# Minibinder mutations against a bacterial DUF4258 protein

The target was a bacterial DUF4258 domain-containing protein.

Target sequence: MNNSEKDSILFEIITPLGFVVRTTVGYWNIISTVKHPIMQNRLEDVMQTLMSPDEIRVSKNDEKVFLFYRADGNKRWVCAVSKKLEIDGFLITAYRTSAIKEGILLWQK

Starting binder: QDDEEKFLEKALKKFIKKEFDEFEKNNEKFTWSVFDKLIYKFAPILDAFDALTGDDDDEELEAELLSLFFEFFFKGYKKAKQ

This is the structural model for those sequences.
């Protein structure tokens, strides 16, 4: 088996919208060390945010971009952003925020 | 500022497309390992965008540019499976 192809997938999570979101080991490393270092130890929080969000919003700029929000303490949220490509989606970025600022409300727990 | 962001966005889209076209030309399979390599190559460019956009708009522009990257990659990945 081609180990590089299979070993690159870090997670695959079915979201409340009915599609799978995935990411790779390498891409998560970029998110959690280069883009948003505060997320370094929060992979499980990101997975929970995709699987069991408090709300989901659609990007104003791209109807295929979804922002998954899950509460993480008082007035704090984890945001996992994914892009849906036909059937499945990919994690675009993840960060912690004090405000739900973006998107049009699509889904709410 | 809007004109500068549009110019930079267009330049990045062109750069991303060129890199994917070259990769496809070399008859390499679009795999998750290839995905990792390409993302590592683009990481410094994404950091430069963060410096230009500031904190308030960083996540929005980041999401837009990454959305484009994934769109190009997945087109190549799907074509390779056909």
């Amino acid at each position: 088996m081609n180990n590089s192809e299979k070993d690159s997938i870090l997670f695959e999570i079915i979201t409340p919208l009915g599609f799978v979101v995935r990411t790779t080991v390498g891409y998560w490393n970029i998110i959690s060390t280069v883009k948003h270092p505060i997320m370094q130890n929060r992979l499980e929080d990101v997975m929970q945010t995709l699987m069991s969000p408090d709300e989901i919003r659609v990007s104003k700029n791209d109807e295929k971009v979804f922002l998954f929000y899950r509460a993480d303490g008082n007035k704090r949220w984890v945001c996992a952003v994914s892009k849906k490509l036909e059937i499945d989606g990919f994690l675009i970025t993840a960060y912690r925020t004090s405000a739900i600022k973006e998107g049009i409300l699509l889904w709410q727990k | 500022q809007d004109d500068e962001e549009k110019f930079l966005e267009k330049a990045l889209k062109k750069f991303i497309k060129k890199e994917f076209d070259e990769f496809e030309k070399n008859n390499e399979k679009f795999t998750w390992s290839v995905f990792d390599k390409l993302i590592y190559k683009f990481a410094p460019i994404l950091d430069a965008f963060d410096a230009l956009t500031g904190d308030d708009d960083d996540e929005e522009l980041e999401a837009e540019l990454l959305s484009l990257f994934f769109e190009f990659f997945f087109k190549g990945y799907k074509k390779a499976k056909q």

All structures and effects described here came from computation, and none was measured in an experiment.

## Trial 1: E62Q and E64Q

Both mutations removed a charge from helix 3 of the starting binder, the first reference. Glu62 had packed against the target's Lys35 and hydrogen-bonded to His36 and Thr93, while Glu64 had no stable partner. The variant ranked worse and could not be placed reliably on the target. Glutamine can still hydrogen-bond, so the missing negative charge beside the target's Lys35 may have mattered.

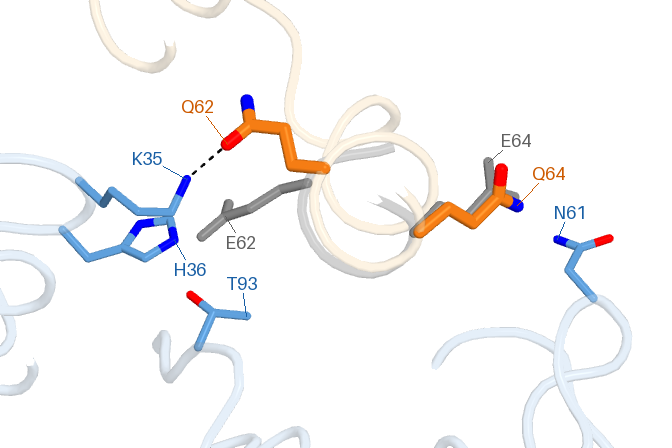
E62Q and E64Q near the target's Lys35, His36, Asn61 and Thr93, with old side chains gray, new ones orange and target residues blue. Only one of the repeated predictions is pictured each time, with dashes for its possible hydrogen bonds; the text follows the consensus of the predictions, so the two can differ.

## Trial 2: E59L and F70Y

In binder helix 3, Glu59 had rested on the target's Tyr95, and Phe70 against Tyr27, Phe90 and Ile92. The modelled interface deteriorated sharply, leaving the binder's position uncertain. Tyrosine adds a hydroxyl that may have been hard to accommodate in this hydrophobic patch, although Leu59 could also have contributed.

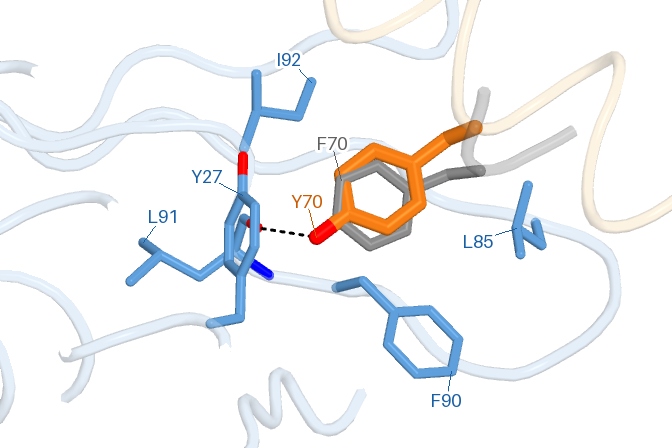
F70Y with the target's Tyr27, Phe90 and Ile92.

## Trial 3: E60H and S67Q

The binder's Glu60 had lain close to the like-charged target Glu102, and Ser67 had hydrogen-bonded to the target's Asp62 and Lys83. The predicted effect was strongly negative, and no dependable binding mode emerged. Glutamine was perhaps too long for the serine's site, outweighing any relief of repulsion at position 60.

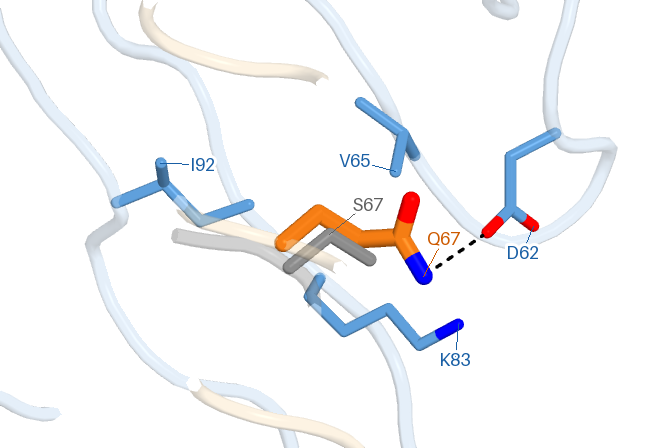
S67Q with the target's Asp62, Val65 and Lys83.

## Trial 4: E60D and F70Y

This trial shortened the binder's acid beside target Glu102 and again added a hydroxyl to the ring facing target Tyr27, Phe90 and Ile92. It ranked far worse, with no clear placement. Two similar results with different companion mutations cast suspicion on F70Y, without isolating it.

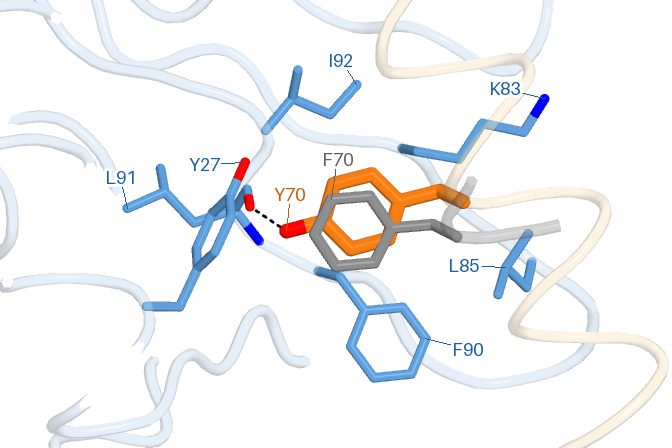
F70Y among the target's Tyr27, Leu85, Phe90 and Ile92.

## Trial 5: I39W and L66Y

Ile39 in binder helix 2 had touched the target's Tyr27 and Ile30, and Leu66 in helix 3 had touched Tyr27 and Ile92. With both turned aromatic, the modelled interface deteriorated greatly and the arrangement of the complex became uncertain. Two bulky rings probably crowded the space around the target's Tyr27.

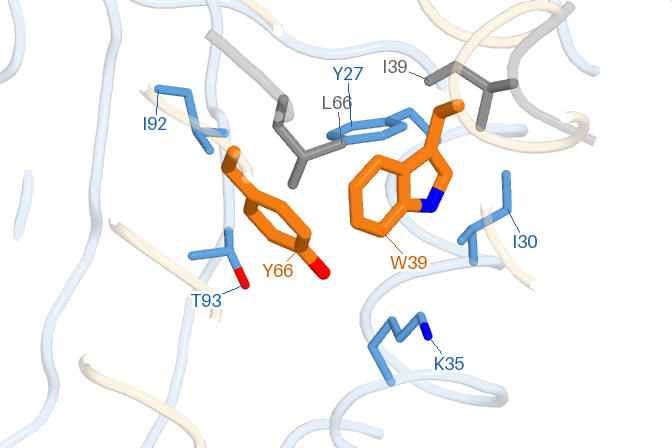
I39W and L66Y around the target's Tyr27, Ile30 and Ile92.

## Trial 6: W32H, D47L, E60P and A63D

In binder helix 2, Trp32 had covered the target's Ile9, Arg22, Thr24 and Phe90, while Asp47 grazed Val34. In helix 3, Glu60 had sat by target Glu102, and Ala63 had brushed Val81 and Ile92. The variant ranked much worse and lacked a credible docked structure. A smaller ring, a proline within a helix and a charge facing hydrophobic residues were all plausible causes.

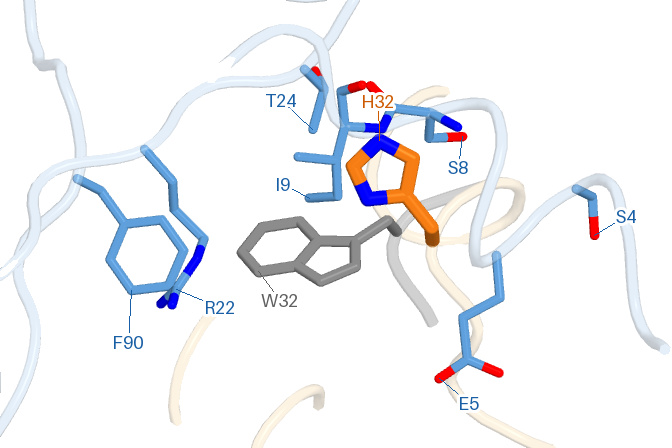
W32H, laid onto the earlier design's pose, with the target's Ile9, Arg22, Thr24 and Phe90.

## Trial 7: A43L and A63V

Two binder alanines were enlarged: Ala43 in helix 2, which touched the target's Ile30, and Ala63 in helix 3, which only skimmed Val81 and Ile92. The modelled interface improved, and this variant became the reference.

Leu43 reached the target's Lys35 as well as Ile30, and Val63 packed on Val81, suggesting that modest hydrophobic growth filled spare room. The binder's Asp47 also gained a salt bridge to target Lys35, and Asp57 a hydrogen bond to target Ser98, although Trp32 lost much of its earlier packing.

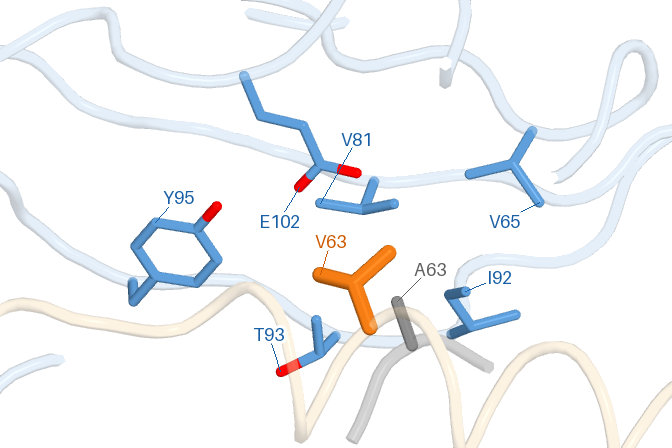
A63V with the target's Val65, Val81 and Ile92.

## Trial 8: E59F and E62A

The binder's Glu59 had lain on target Tyr95, while Glu62 had packed on target Lys35 and hydrogen-bonded to His36 and Thr93. The predicted effect was large and negative. Phe59 reached the target's Leu67, Tyr95 and Glu102, but Ala62 made no lasting contact. The extra packing apparently could not compensate for losing the glutamate's polar network.

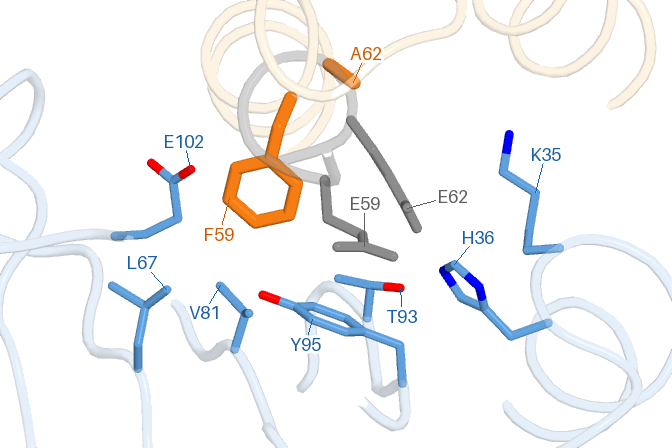
E59F and E62A with the target's Lys35, His36, Leu67, Thr93 and Tyr95.

## Trial 9: E62N and S67E

Both hydrogen-bonding sites in binder helix 3 were changed: Glu62, paired with target His36 and Thr93, and Ser67, paired with target Asp62 and Lys83. The variant ranked far below the reference, and its docking was unresolved. Asparagine lacks glutamate's reach and charge, while the new acid at 67 may have been repelled by the target's Asp62.

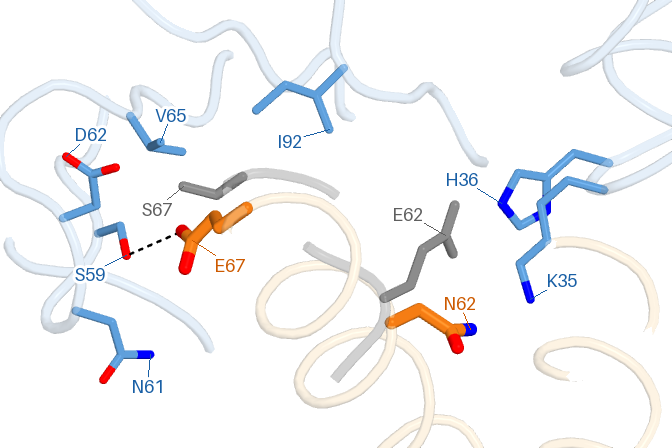
E62N and S67E near the target's Lys35, His36 and Asp62.

## Trial 10: W32L, D36E, L43Y and L46E

Along binder helix 2, Trp32 had touched the target's Asp7 and Phe90, Asp36 had formed a salt bridge with Lys6, Leu43 had packed on Ile30 and Lys35, and Leu46 had grazed Lys35. The modelled interface deteriorated severely, with no trustworthy placement. Losing the ring at 32 or crowding position 43 might explain this, but the effects could not be separated.

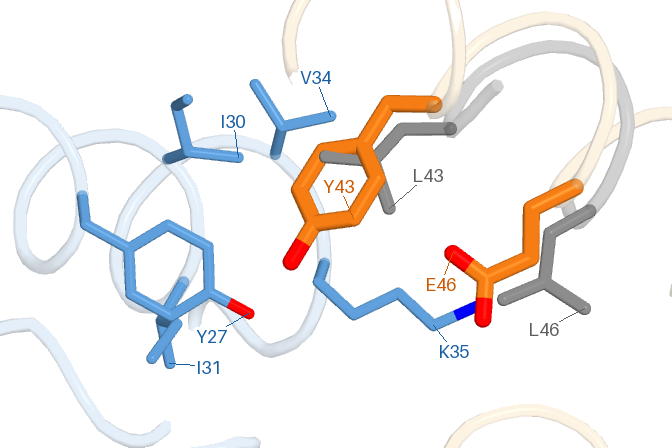
L43Y and L46E beside the target's Ile30, Val34 and Lys35.

## Trial 11: E59Y and V63N

The binder's Glu59 had packed on target Tyr95, and Val63 on target Val81. The predicted effect was roughly neutral, so the reference was retained. Tyr59 touched the target's His36 and Tyr95 and hydrogen-bonded to the Arg96 backbone. Asn63 kept the contact with target Val81 and bonded to Tyr95 and Glu102. These new bonds may only have repaid the cost of taking polar groups out of water.

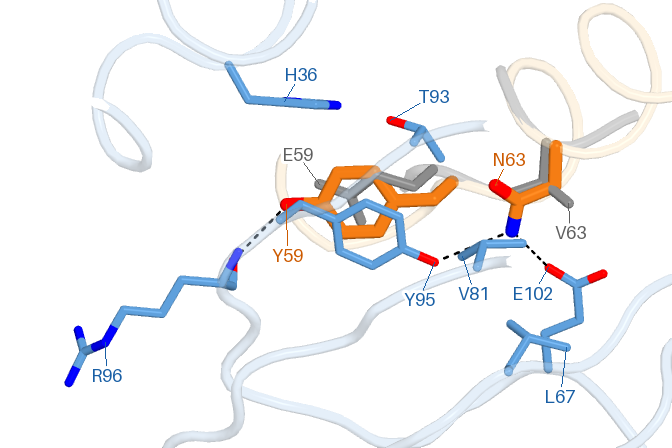
E59Y and V63N with the target's His36, Val81, Tyr95, Arg96 and Glu102.

## Trial 12: F35P and L66F

Phe35 in binder helix 2 had leaned on the target's Tyr27, and Leu66 in helix 3 on Ile92 and Thr93. The pair ranked worse. Pro35 had no persistent partner, and Phe66 retained target Ile92 but lost Thr93. Proline may have disturbed the helix, or the rigid ring may have fitted less well than leucine.

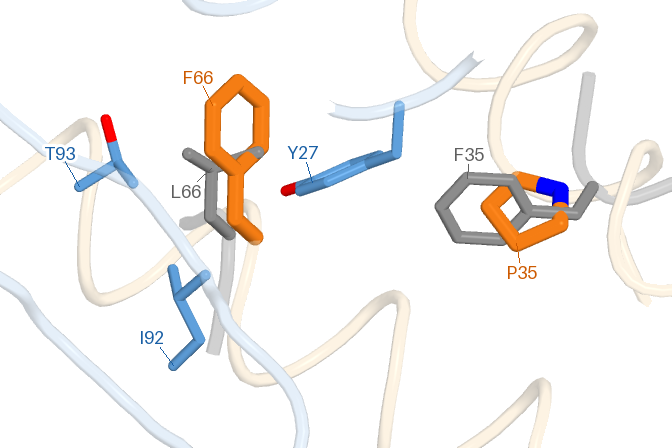
F35P and L66F with the target's Tyr27, Ile92 and Thr93.

## Trial 13: V63L and L66F

Neighbors on one face of binder helix 3 were enlarged: Val63, against target Val81, and Leu66, against target Ile92 and Thr93. The predicted effect was strongly negative, and the binder found no well-defined position. Since Phe66 had still allowed a defined complex in trial 12, Leu63 or the combined bulk probably overfilled this region.

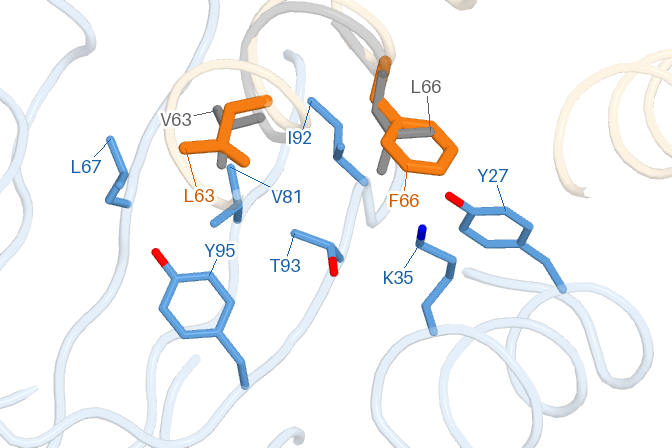
V63L and L66F with the target's Val81, Ile92 and Thr93.

## Trial 14: Y40F, D47P, D57F and E71R

The binder's Tyr40 had touched target Ile30, and its loop residue Asp57 had hydrogen-bonded to target Ser98. Asp47 and Glu71 had formed salt bridges with the target's Lys35 and Lys83, respectively, though Glu71 also lay near the like-charged Asp62.

The modelled interface deteriorated. Phe40 stayed on target Ile30 and Phe57 found His36 and Tyr95, but both salt bridges and the bond to Ser98 disappeared. Those losses, perhaps with helix strain from Pro47, likely outweighed the added packing.

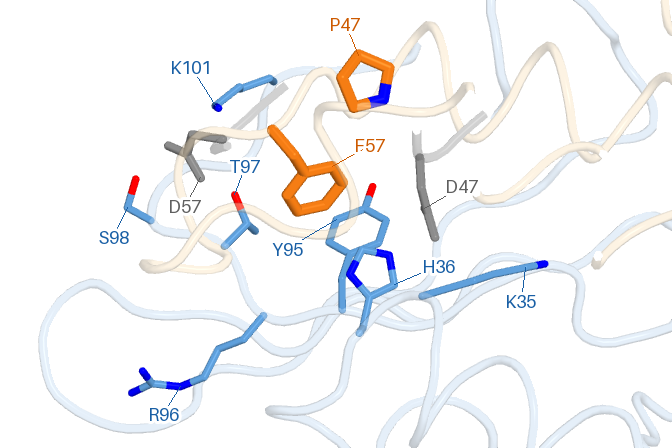
D47P and D57F with the target's Lys35, His36, Tyr95 and Ser98.

## Trial 15: Y40K and E59N

The binder's Tyr40 had packed on target Ile30, and Glu59 on target Tyr95. The variant ranked about level with the reference and was not adopted. Asn59 kept the contact with target Tyr95, whereas Lys40 left Ile30 and approached the like-charged Lys6. Either both mutations mattered little or their effects cancelled.

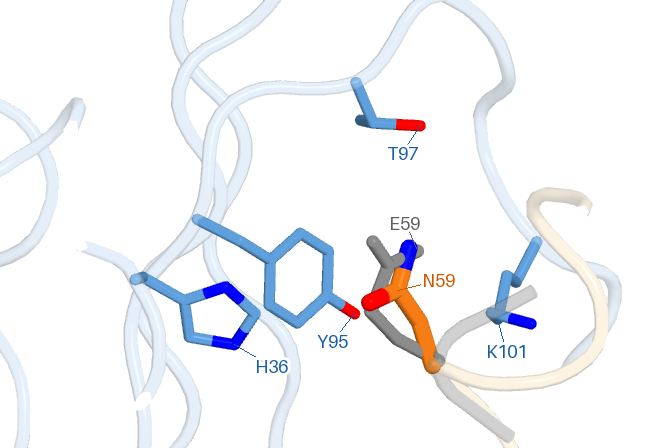
E59N with the target's His36, Tyr95 and Thr97.

## Trial 16: F35L and E59N

Here the replacement of binder Glu59, on target Tyr95, was paired with a smaller side chain for Phe35, on target Tyr27. The predicted effect was positive, and both mutations entered the reference.

Asn59 held on to target Tyr95, and its backbone hydrogen-bonded to Glu102. Leu35 had no consistent target contact, but the binder's Trp32 now packed on target Thr24, and Asp36 on target Ile30. Leucine may have let helix 2 settle differently, though neither mutation was tested alone.

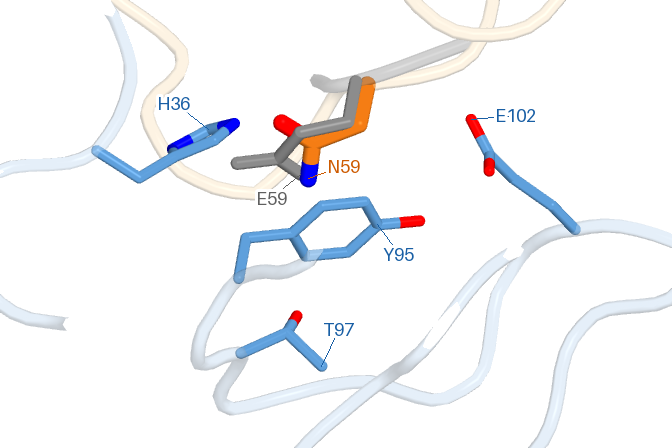
E59N with the target's Tyr95, Thr97 and Glu102.

## Trial 17: D36I, E71D, F74I and K78N

The binder's Asp36 had touched target Ile30 and lain near the like-charged Asp7, while Glu71 sat near target Asp62. Late in helix 3, Phe74 had packed on target Leu85, and Lys78 had formed a salt bridge with target Glu86.

This set ranked far worse. Ile36 packed on the target's Gly26 and Ile30, Asp71 paired with Lys83, and Ile74 stayed on Leu85, but Asn78 scarcely reached Glu86. The lost salt bridge and the smaller hydrophobic surface at 74 were possible causes.

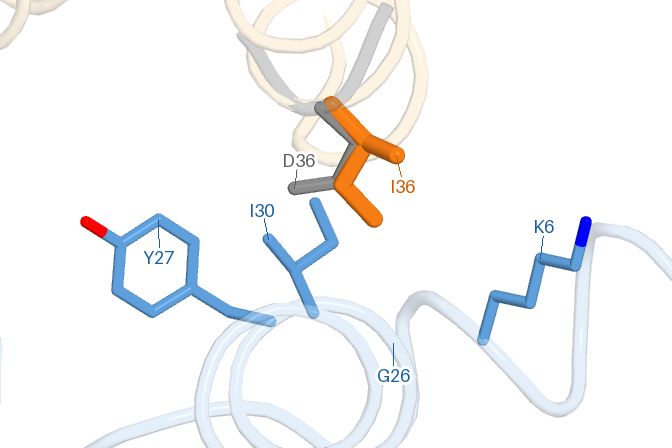
D36I with the target's Lys6, Gly26, Tyr27 and Ile30.

## Trial 18: K29P and W32Y

Lys29, in the loop before binder helix 2, had no regular target partner, and Trp32 had packed on the target's Asp7, Thr24 and Phe90. The modelled interface improved, making this the reference.

Tyr32 preserved the tryptophan's contacts, and the neighboring Ser33 gained side-chain and backbone hydrogen bonds to target Asp7. Pro29 made no stable contact. The smaller ring may have allowed a closer approach, or proline may have stiffened the loop.

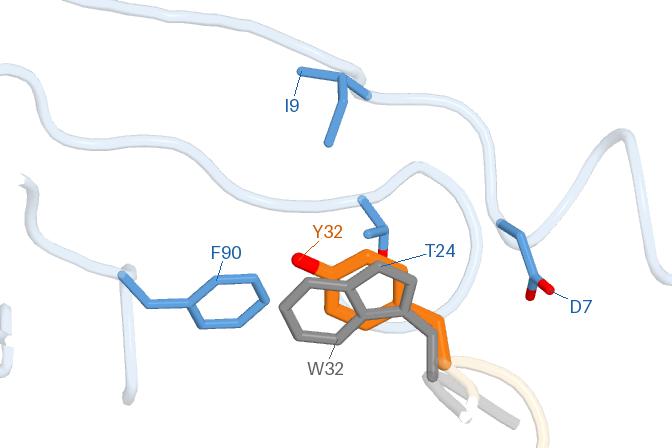
W32Y with the target's Asp7, Thr24 and Phe90.

## Trial 19: E9I, L46M, D47E and E64I

Glu9 in binder helix 1 had no steady partner. Leu46 had packed on the target's Lys35, which Asp47 now only brushed, and Glu64 had grazed target Asn61. The variant ranked better and replaced the reference.

Ile64 packed on target Asn61, with Ile9 lightly touching it too. Met46 stayed on target Lys35, while Glu47 had no lasting contact. The binder's Asp57 regained hydrogen bonding to target Ser98, although Ser33 lost its side-chain bond to target Asp7. The packing around Asn61 may have helped, but no single mutation could be credited.

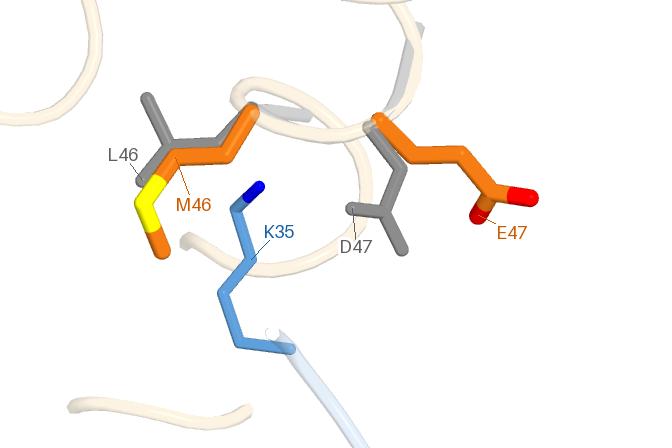
L46M and D47E beside the target's Lys35.

## The resulting design

The best design came from trial 19 and carried E9I, K29P, W32Y, F35L, A43L, L46M, D47E, E59N, A63V and E64I. It ranked far better than the start, and its interface was predicted with confidence.

Final binder: QDDEEKFLIKALKKFIKKEFDEFEKNNEPFTYSVLDKLIYKFLPIMEAFDALTGDDDDNELEVILLSLFFEFFFKGYKKAKQ

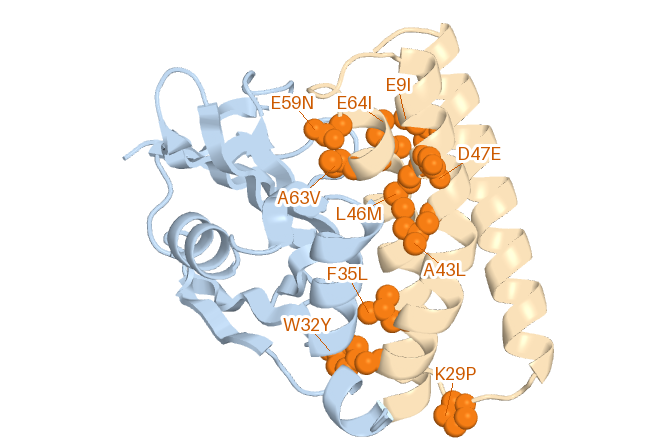
The final complex, with the target pale blue, the binder pale orange and side chains that differ from the start as orange spheres.

## What the predictions favor for this target

The predictions favored closely sized hydrophobic side chains on binder helices 2 and 3. Phe70 and Phe74 covered the patch formed by the target's Tyr27, Leu85, Phe90 and Ile92, with Tyr32 and Leu35 also meeting Phe90. Ile39, Tyr40 and Leu43 gathered around target Ile30, while Val63 and Leu66 fitted against target Val81, Ile92 and Thr93.

Among the polar positions, the models preferred glutamate at binder position 62, facing target Lys35, His36 and Thr93; every variant that replaced it ranked worse. The best design also kept a small hydrogen-bonding serine at 67 by target Asp62 and Lys83, Asp57 by target Ser98, and the salt bridges from Asp50 to target Lys35 and Lys78 to target Glu86. Position 59 appeared more tolerant, accommodating asparagine or tyrosine.

Because mutations always came in groups, the warnings are inferences. The predictions argued against tyrosine at 70, aromatic rings at 66, leucine at 63, longer side chains at 67, prolines within the contacting helices, and trading established polar contacts for extra packing.